# A nanobody against an Asgard ABM domain-containing protein

How can a binder recognize a surface that mixes charged side chains, hydrophobic side chains and polar backbone within a few residues? Burying a hydrophobic group is favorable, but burying a polar one carries a cost unless a new partner replaces the water it loses. An ABM domain-containing protein from the Asgard group poses this problem where one of its helices gives way to a strand. Every structure and binding outcome described here is a computational prediction, not a measurement.

Target sequence: MDSCKKDNSFVVMLKWDTMEEAHDKIKQKCILIQNVGNLLEKYQFGKTIVSYYRTGKLLLTEVDHIESILSKLFS

Starting nanobody: QVKLEESGGGLVQAGGSLRLSCAASERSVSRYAMAWFRQAPGAEREFVAVISWSGDSTYYADSVKGRFTISRDNAKVTVYLQMNNLKREDTAVYFCAVPKGLSGSLDPGSYDYWGQGTQVTVSS

A model of the two together, with the target as the first chain:
Amino acid sequence: MDSCKKDNSFVVMLKWDTMEEAHDKIKQKCILIQNVGNLLEKYQFGKTIVSYYRTGKLLLTEVDHIESILSKLFS
Amino acid sequence: QVKLEESGGGLVQAGGSLRLSCAASERSVSRYAMAWFRQAPGAEREFVAVISWSGDSTYYADSVKGRFTISRDNAKVTVYLQMNNLKREDTAVYFCAVPKGLSGSLDPGSYDYWGQGTQVTVSS
Repeated sequence: MDSCKKDNSFVVMLKWDTMEEAHDKIKQKCILIQNVGNLLEKYQFGKTIVSYYRTGKLLLTEVDHIESILSKLFS
Repeated sequence: QVKLEESGGGLVQAGGSLRLSCAASERSVSRYAMAWFRQAPGAEREFVAVISWSGDSTYYADSVKGRFTISRDNAKVTVYLQMNNLKREDTAVYFCAVPKGLSGSLDPGSYDYWGQGTQVTVSS
């Protein structure tokens, strides 16, 4: 389903005890392109958009290979 | 103390090209994003382009997409801006900058370290 669509998007739910580390890695690897108060930060990582929500939800859009993107972000 | 030194500016005809360089005085800058901003006379400093510390992520202002390319050489602790198909509205002082925080961003307020600037003048 998702692999055949034009807009590949994935939701990742972070555990609260790893959120700070994950957030730091996203900040380090990505370019902050939008900040909506304390609710949402949007980052550019290559062609992929990484949306970081205060609740610990990540929304990744424009993803070619989810496993590759997650490995690059969090390694 | 971080010092940033831009070079490569000058006078160029519209449609021409220039390559700007910005060298950092401290090796530690290779672990930071680096960005280019510009300021025309009487205007606010505006975002041009930014590159992440590894070079894996870049972002461009809409006005320069497809014409400008940001790159970096971490061995030389230097960021570059290749400017092609230059237009009269590209005339400005160009500044390189390094953020204090982890992320590069589009907001000049996120940057604590700035070069002195290099003038780019595009004649018609």

Residues are numbered sequentially along each chain, not by an antibody scheme. The site comprises the target's helical D24, K27, Q28 and K29, strand residues I31–I33 and Y43–F45, and loop residues C30 and G46. The nanobody meets it with two binding loops: CDR2, including positions 50–59, and CDR3, including 102–106.

Substitutions are always in the binder. Each trial modifies the parent sequence, meaning the best design so far, and is carried forward only if it improves on that parent.

Trial 1. With S57H + L102V in place, predicted binding is much weaker than for the parent sequence. The binder's S57 hydrogen-bonds to the backbone of target K29 and rests against I31, while its L102 lies along target D24, K27 and Q28. Histidine may be too bulky for the first role or valine too short for the second, but the variant has no reliable pose to examine.

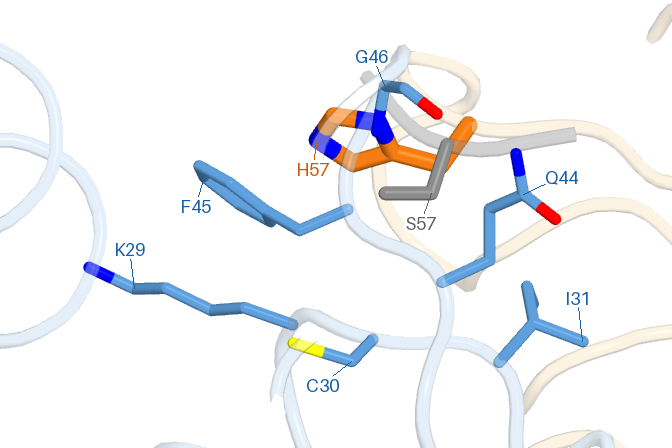
S57H near target K29, I31 and Q44, with the old side chain gray, the new one orange and target residues blue. These views use one predicted model apiece and draw its polar contacts as dashes; the description keeps to bonds found in a majority of the models.

Trial 2. Relative to the parent sequence, S57N + L102Y is predicted to bind worse. N57 keeps the bond to the target's K29 backbone, adds one to G46, and packs against F45 in place of I31. Binder S103 gains a backbone-to-backbone bond with target K27. Y102, however, loses leucine's contact with D24, so the aromatic ring may cost more than the new bonds repay.

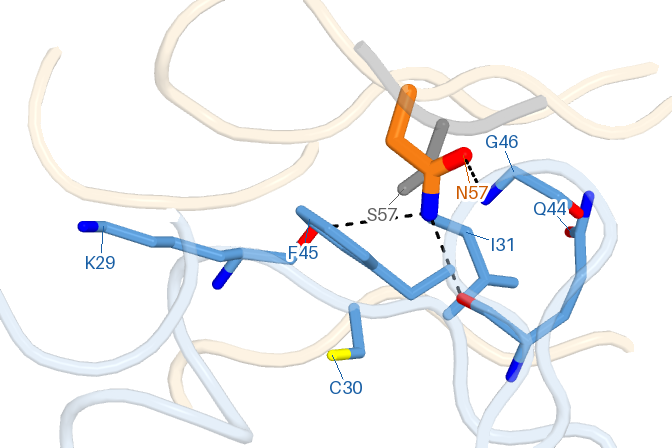
S57N with target K29, I31, F45 and G46.

Trial 3. If W53F + S57I + S105P is introduced, binding is expected to weaken greatly. In the parent, W53 and S57 bond to the backbone of target Q28 and K29, and S105 touches L32. None of the new side chains can donate a hydrogen bond, and proline also constrains CDR3. With no dependable pose, these possible causes cannot be separated.

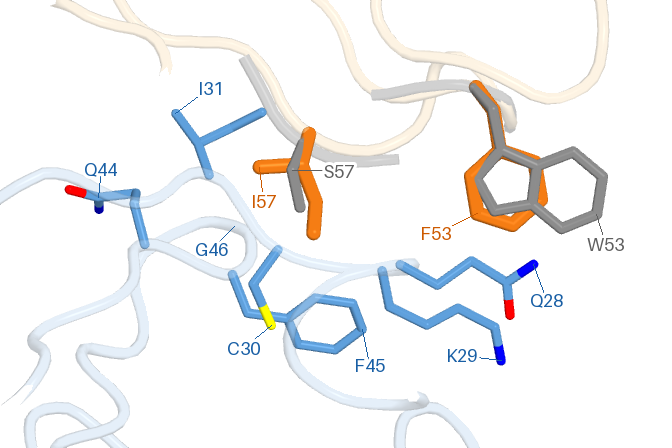
S57I and W53F, laid onto the parent's pose, near target Q28, K29 and I31.

Trial 4. According to the prediction, Y59F + L102F + S105K makes the binder worse at holding the target. Y59 ordinarily covers target I31, I33 and Q44. Phenylalanine preserves that ring without its hydroxyl, while the other substitutions put a ring beside the target helix and a charge beside hydrophobic L32. The variant's placement is uncertain, leaving the cause open.

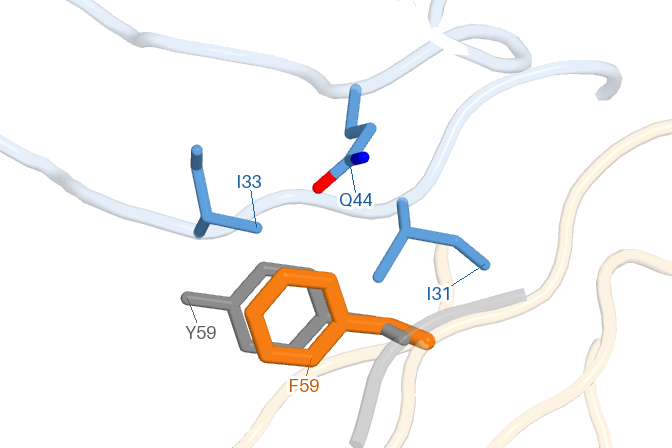
Y59F beside target I31, I33 and Q44.

Trial 5. With S52K + S105V in place, computed binding falls far below that of the parent sequence. S52 only grazes target Q28, K29 and I31, and S105 leans on L32. A lysine at 52 could be crowded, or repelled by the target's own lysines, and valine removes the hydroxyl at 105. No trustworthy complex emerges to test either idea.

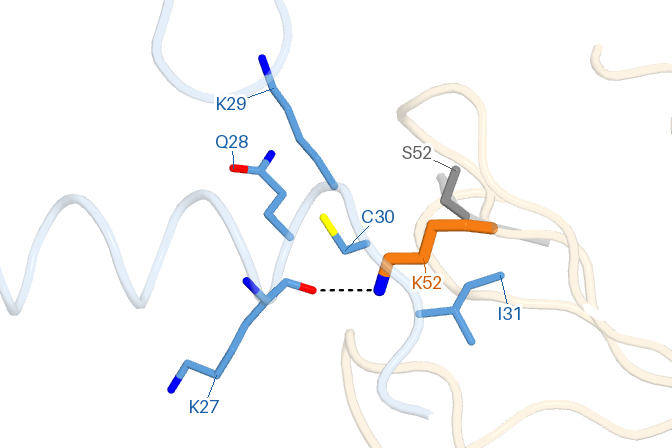
S52K near target K27, Q28, K29 and I31.

Trial 6. Relative to the parent sequence, Y59E + S103F + G104V is predicted to bind much worse. The parent's S103 bonds to the backbone of target K27, and G104 pairs backbone to backbone with L32. Large side chains could obstruct this close approach, while glutamate at 59 offers a charge to the target's isoleucines. The pose is unresolved, so both explanations remain inferences.

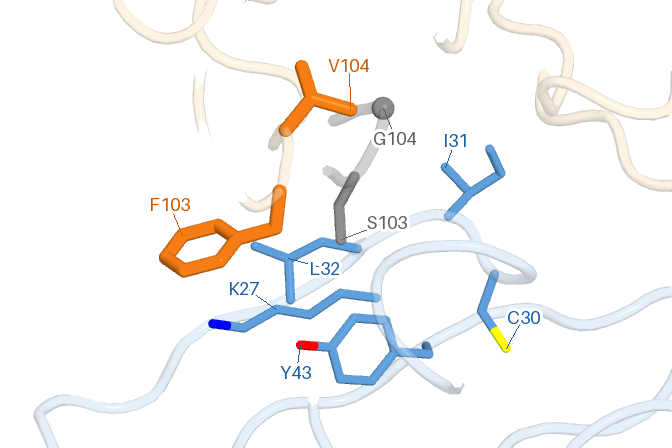
S103F and G104V, superposed on the parent's pose, with target K27, I31 and L32.

Trial 7. If S52V + S57W + S103V is introduced, binding is expected to weaken. Each serine gives way to a larger, more hydrophobic residue, including those that bond to the backbone of target K29 and K27. Covering backbone without satisfying it is a plausible penalty, although the model cannot place this variant with confidence.

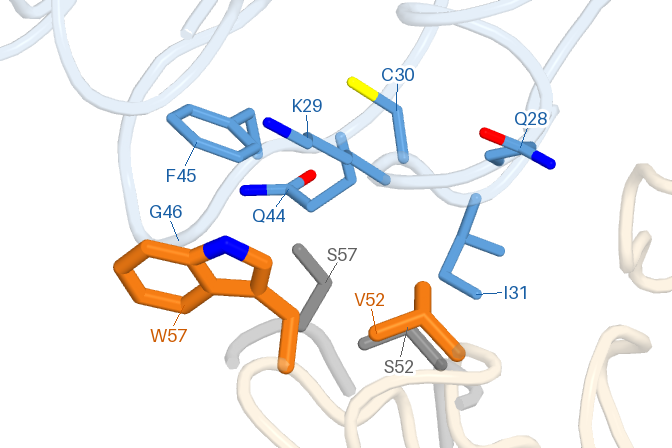
S57W and S52V near target K29, I31 and F45.

Trial 8. According to the prediction, S52N + S57N + D112A makes the binder far better at holding the target. Where S52 hardly made contact, N52 hydrogen-bonds to the backbone of target K29. N57 retains its own K29 bond, adds bonds to the backbone of Q44 and G46 and the side chain of Q44, and packs against F45. W53 loses its bond to the Q28 backbone, and position 112 has no lasting contact before or after.

Asparagine reaches farther than serine and both donates and accepts hydrogen bonds, which plausibly suits this gathering of backbone groups. No substitution is isolated, however, and trial 2 shows that N57 does not guarantee a gain. All three enter the parent sequence.

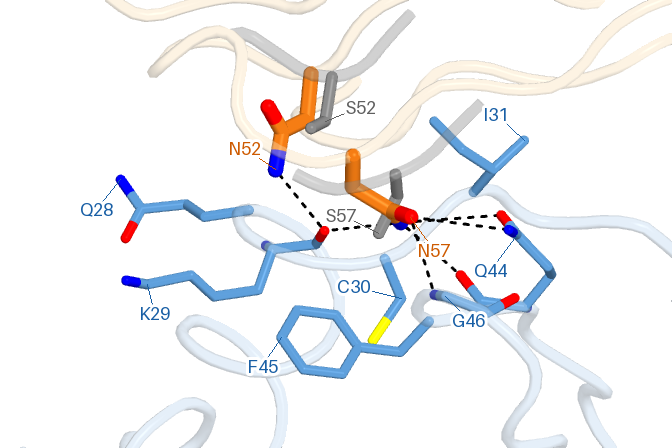
S57N and S52N with target K29, Q44, F45 and G46.

Trial 9. With L102F + S103Q + L106V in place, predicted binding is much weaker than for the new parent sequence. The original leucines pack against the target helix and I33, respectively, and S103 bonds to the K27 backbone. Glutamine is still polar but may overshoot that partner, while valine may fall short of I33. No credible pose is available to confirm this.

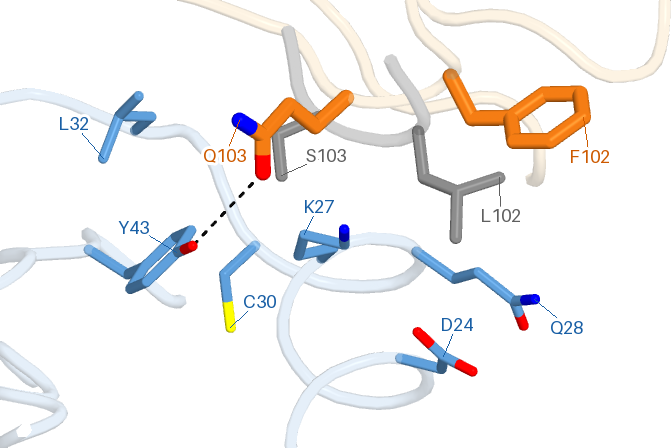
S103Q and L102F near target D24, K27 and Q28.

Trial 10. Relative to the parent sequence, S103T + S105Y is predicted to bind far worse. Threonine retains the hydroxyl with which S103 can engage the target's K27 backbone but adds a methyl group, and tyrosine greatly enlarges the residue touching L32. Crowding at either position is conceivable, though the variant's contacts cannot be established.

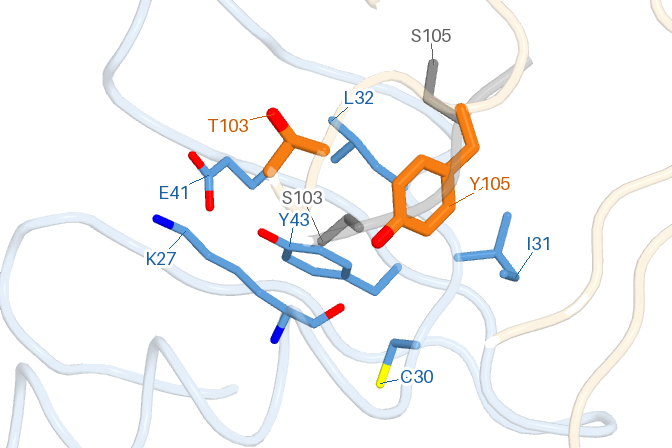
S103T and S105Y, overlaid on the parent's pose, near target K27, L32 and Y43.

Trial 11. If T58S + G104S is introduced, binding is expected to weaken sharply. Both positions keep their backbone hydrogen bonds, 58 to target Q44 and 104 to L32, but neighboring S103 loses its bond to the K27 backbone. One interpretation is that even a small side chain at 104 shifts the loop, since glycine fits spaces and backbone angles that other residues cannot.

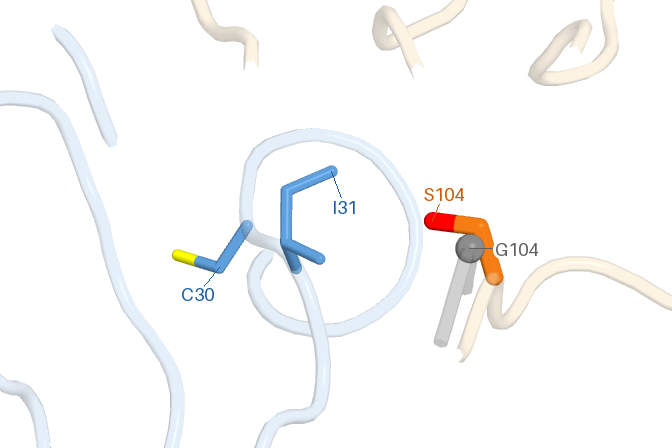
G104S beside target C30 and I31.

Trial 12. According to the prediction, V50P + T58D + Y59Q makes the binder much worse at holding the target. In the parent, V50 and Y59 both cover target I31, and the T58 backbone bonds to Q44. Glutamine gives up the broad aromatic surface, proline may distort CDR2, and aspartate adds a charge. No definite binding arrangement is found, so their shares of the loss are unknown.

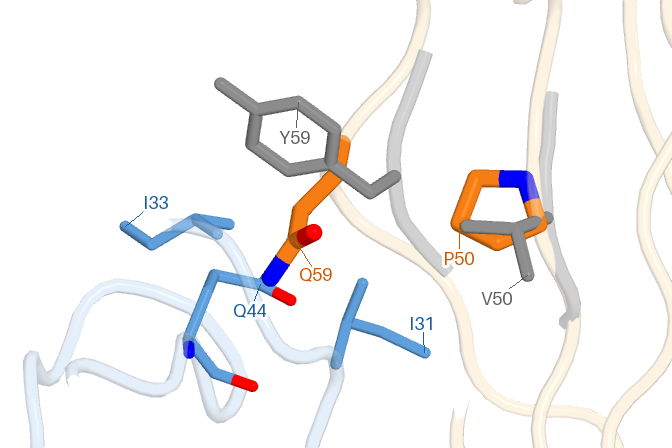
Y59Q and V50P, placed in the parent's pose, with target I31, I33 and Q44.

Trial 13. With S103D + G104M in place, computed binding is far weaker than for the parent sequence. Aspartate might seem a natural partner for target K27, but S103 bonds to that residue's backbone, and a carboxylate cannot stand in for a hydroxyl donor. Methionine adds bulk where G104 pairs with L32. Either could be responsible, as the pose is uncertain.

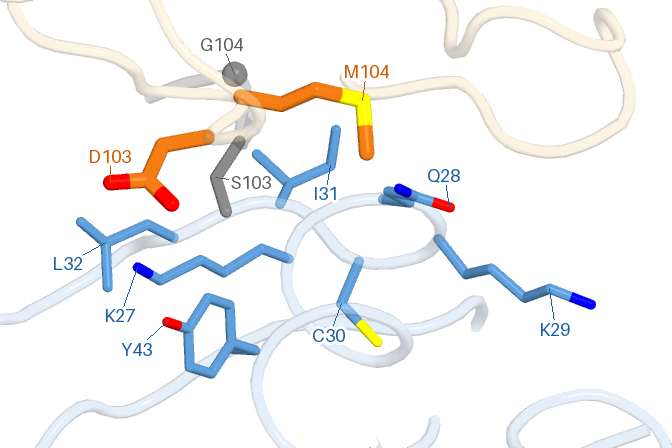
G104M and S103D near target K27, C30, I31 and L32.

Trial 14. Relative to the parent sequence, Y59W + S103A + G104A is predicted to bind much worse. The substitutions enlarge the ring over target I31 and I33, remove the hydroxyl near K27, and add a methyl group at the backbone pairing with L32. The model yields no reliable complex, but the result fits the suspicion that position 104 has little room.

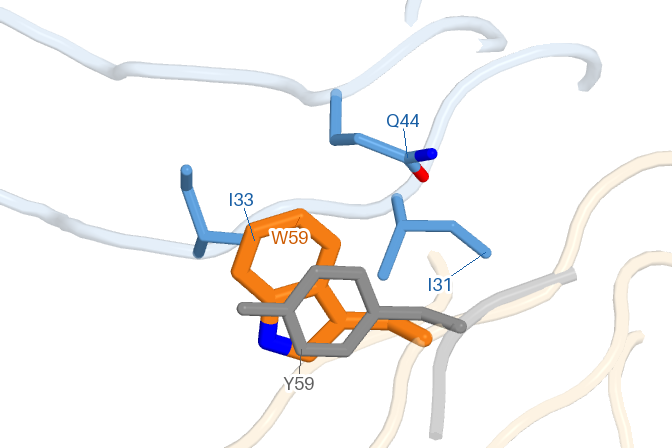
Y59W against target I31, I33 and Q44.

Trial 15. If W53S + S105T is introduced, binding is expected to improve. W53 by now only packs against target Q28, whereas S53 hydrogen-bonds to it. T105 touches L32 as serine did. A small hydroxyl may suit the glutamine better than a large ring, and threonine's methyl may fit the leucine more snugly, but their contributions are not separated. Both join the parent sequence.

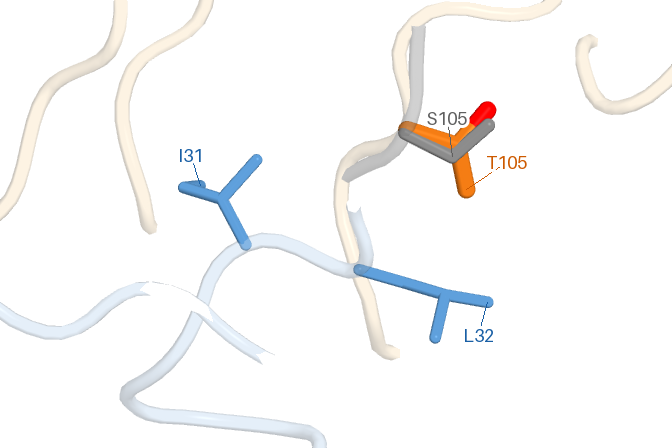
S105T beside target I31 and L32.

Trial 16. According to the prediction, L102Y + S103V + P108L makes the binder worse at holding the target. L102 now packs against target D24 and K27, while Y102 finds no persistent contact. V103 still touches K27 but loses the bond to its backbone. Neither residue at 108 engages the target steadily. CDR2 also loosens, giving up the packing of N52 on K29 and the bond from N57 to the Q44 backbone.

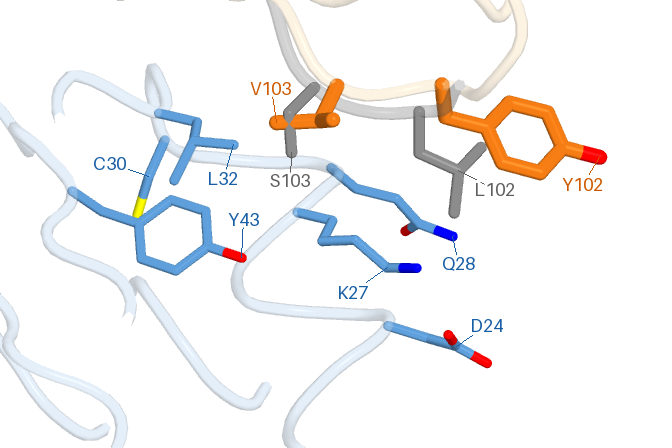
S103V and L102Y near target D24, K27 and Q28.

Trial 17. With only L102Y + S103V in place, predicted binding is again weaker than for the parent sequence. Y102 merely brushes target K27 and Q28, and V103 again packs without a hydrogen bond. This pair therefore lowers the prediction without P108L. Valine resembles serine in reach but lacks its hydroxyl, and a rigid ring may follow the helix less well than leucine.

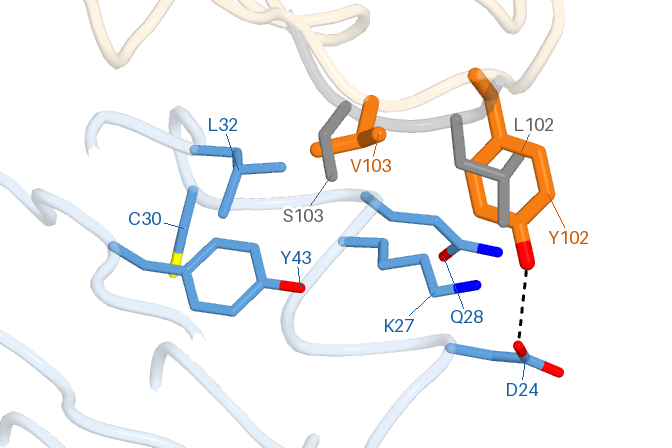
S103V and L102Y with target D24, K27, Q28 and L32.

Trial 18. Relative to the parent sequence, T58G + P108L is predicted to bind about the same, and it is not adopted. G58 preserves the backbone bond to target Q44, which needs no side chain, and position 108 still makes no sustained contact. This tolerance at 58 suggests that G104S was the more damaging substitution in trial 11.

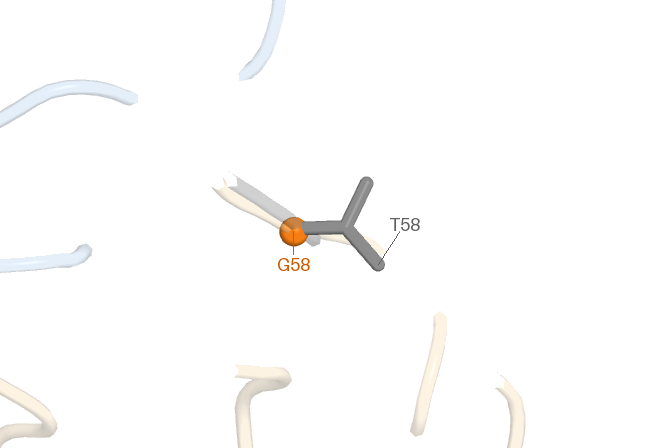
T58G, with no target residue near enough to be drawn.

Trial 19. If R31K + S53W + S103G is introduced, binding is expected to weaken. The backbone of the binder's R31, in CDR1, bonds to target Q28, but its replacement scarcely touches that residue. W53 trades serine's hydrogen bond to Q28 for packing, and G103 loses the bond to the K27 backbone. L102 shifts from D24 and K27 to Q28, and N52 stops packing on K29. The lost polar contacts along the helix plausibly account for the decline.

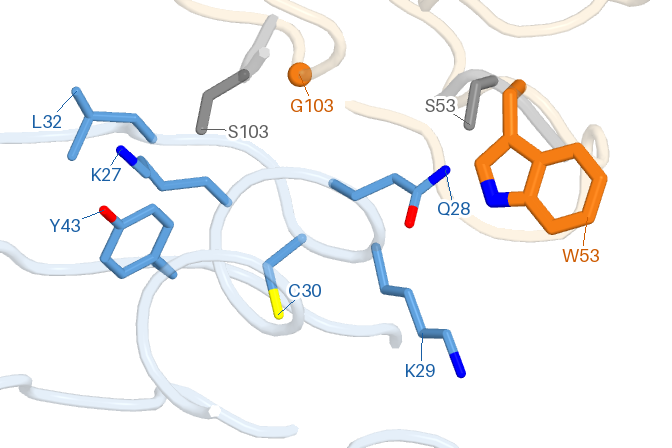
S103G and S53W near target K27, Q28 and K29.

The best design overall comes from trial 15 and carries S52N + W53S + S57N + S105T + D112A. It is predicted to bind far better than the starting nanobody, although confidence in its modelled interface is only moderate.

Final sequence: QVKLEESGGGLVQAGGSLRLSCAASERSVSRYAMAWFRQAPGAEREFVAVINSSGDNTYYADSVKGRFTISRDNAKVTVYLQMNNLKREDTAVYFCAVPKGLSGTLDPGSYAYWGQGTQVTVSS

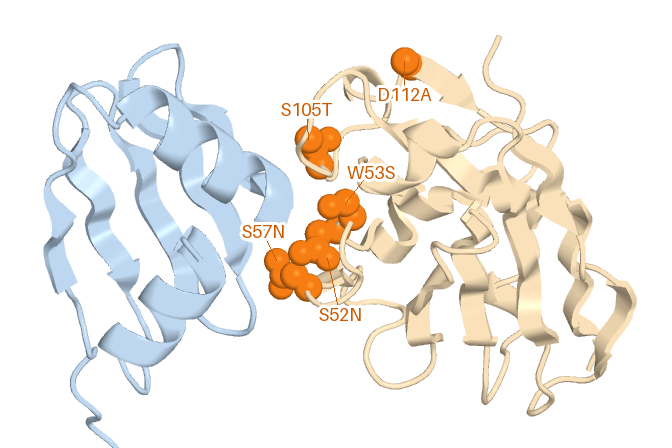
The final complex, with the target pale blue, the binder pale orange and side chains that differ from the start as orange spheres.

For this target, the predictions favor compact, neutral polar side chains facing the helix end and nearby backbone. Binder N52 and N57 both bond to the backbone of target K29, and N57 also reaches that of Q44 and G46. Binder S53 bonds to target Q28, and S103 to the K27 backbone. The binder's own backbone contributes at R31, T58 and G104, meeting target Q28, Q44 and L32, respectively. The side chain at 58 appears dispensable, whereas every variant that replaces G104 is predicted to bind much worse.

Around these bonds, the predictions favor fitted packing: binder V50 on target I31, the ring of Y59 over I31, I33 and Q44, L102 along D24 and K27, small T105 against L32, and L106 on I33. They argue against a side chain at 104, the loss of serine at 103, aromatic rings at 102, and bulky or charged replacements at 52, 57 and 105. Because the substitutions were tested in combination, these preferences describe the interface as a whole more securely than any single position.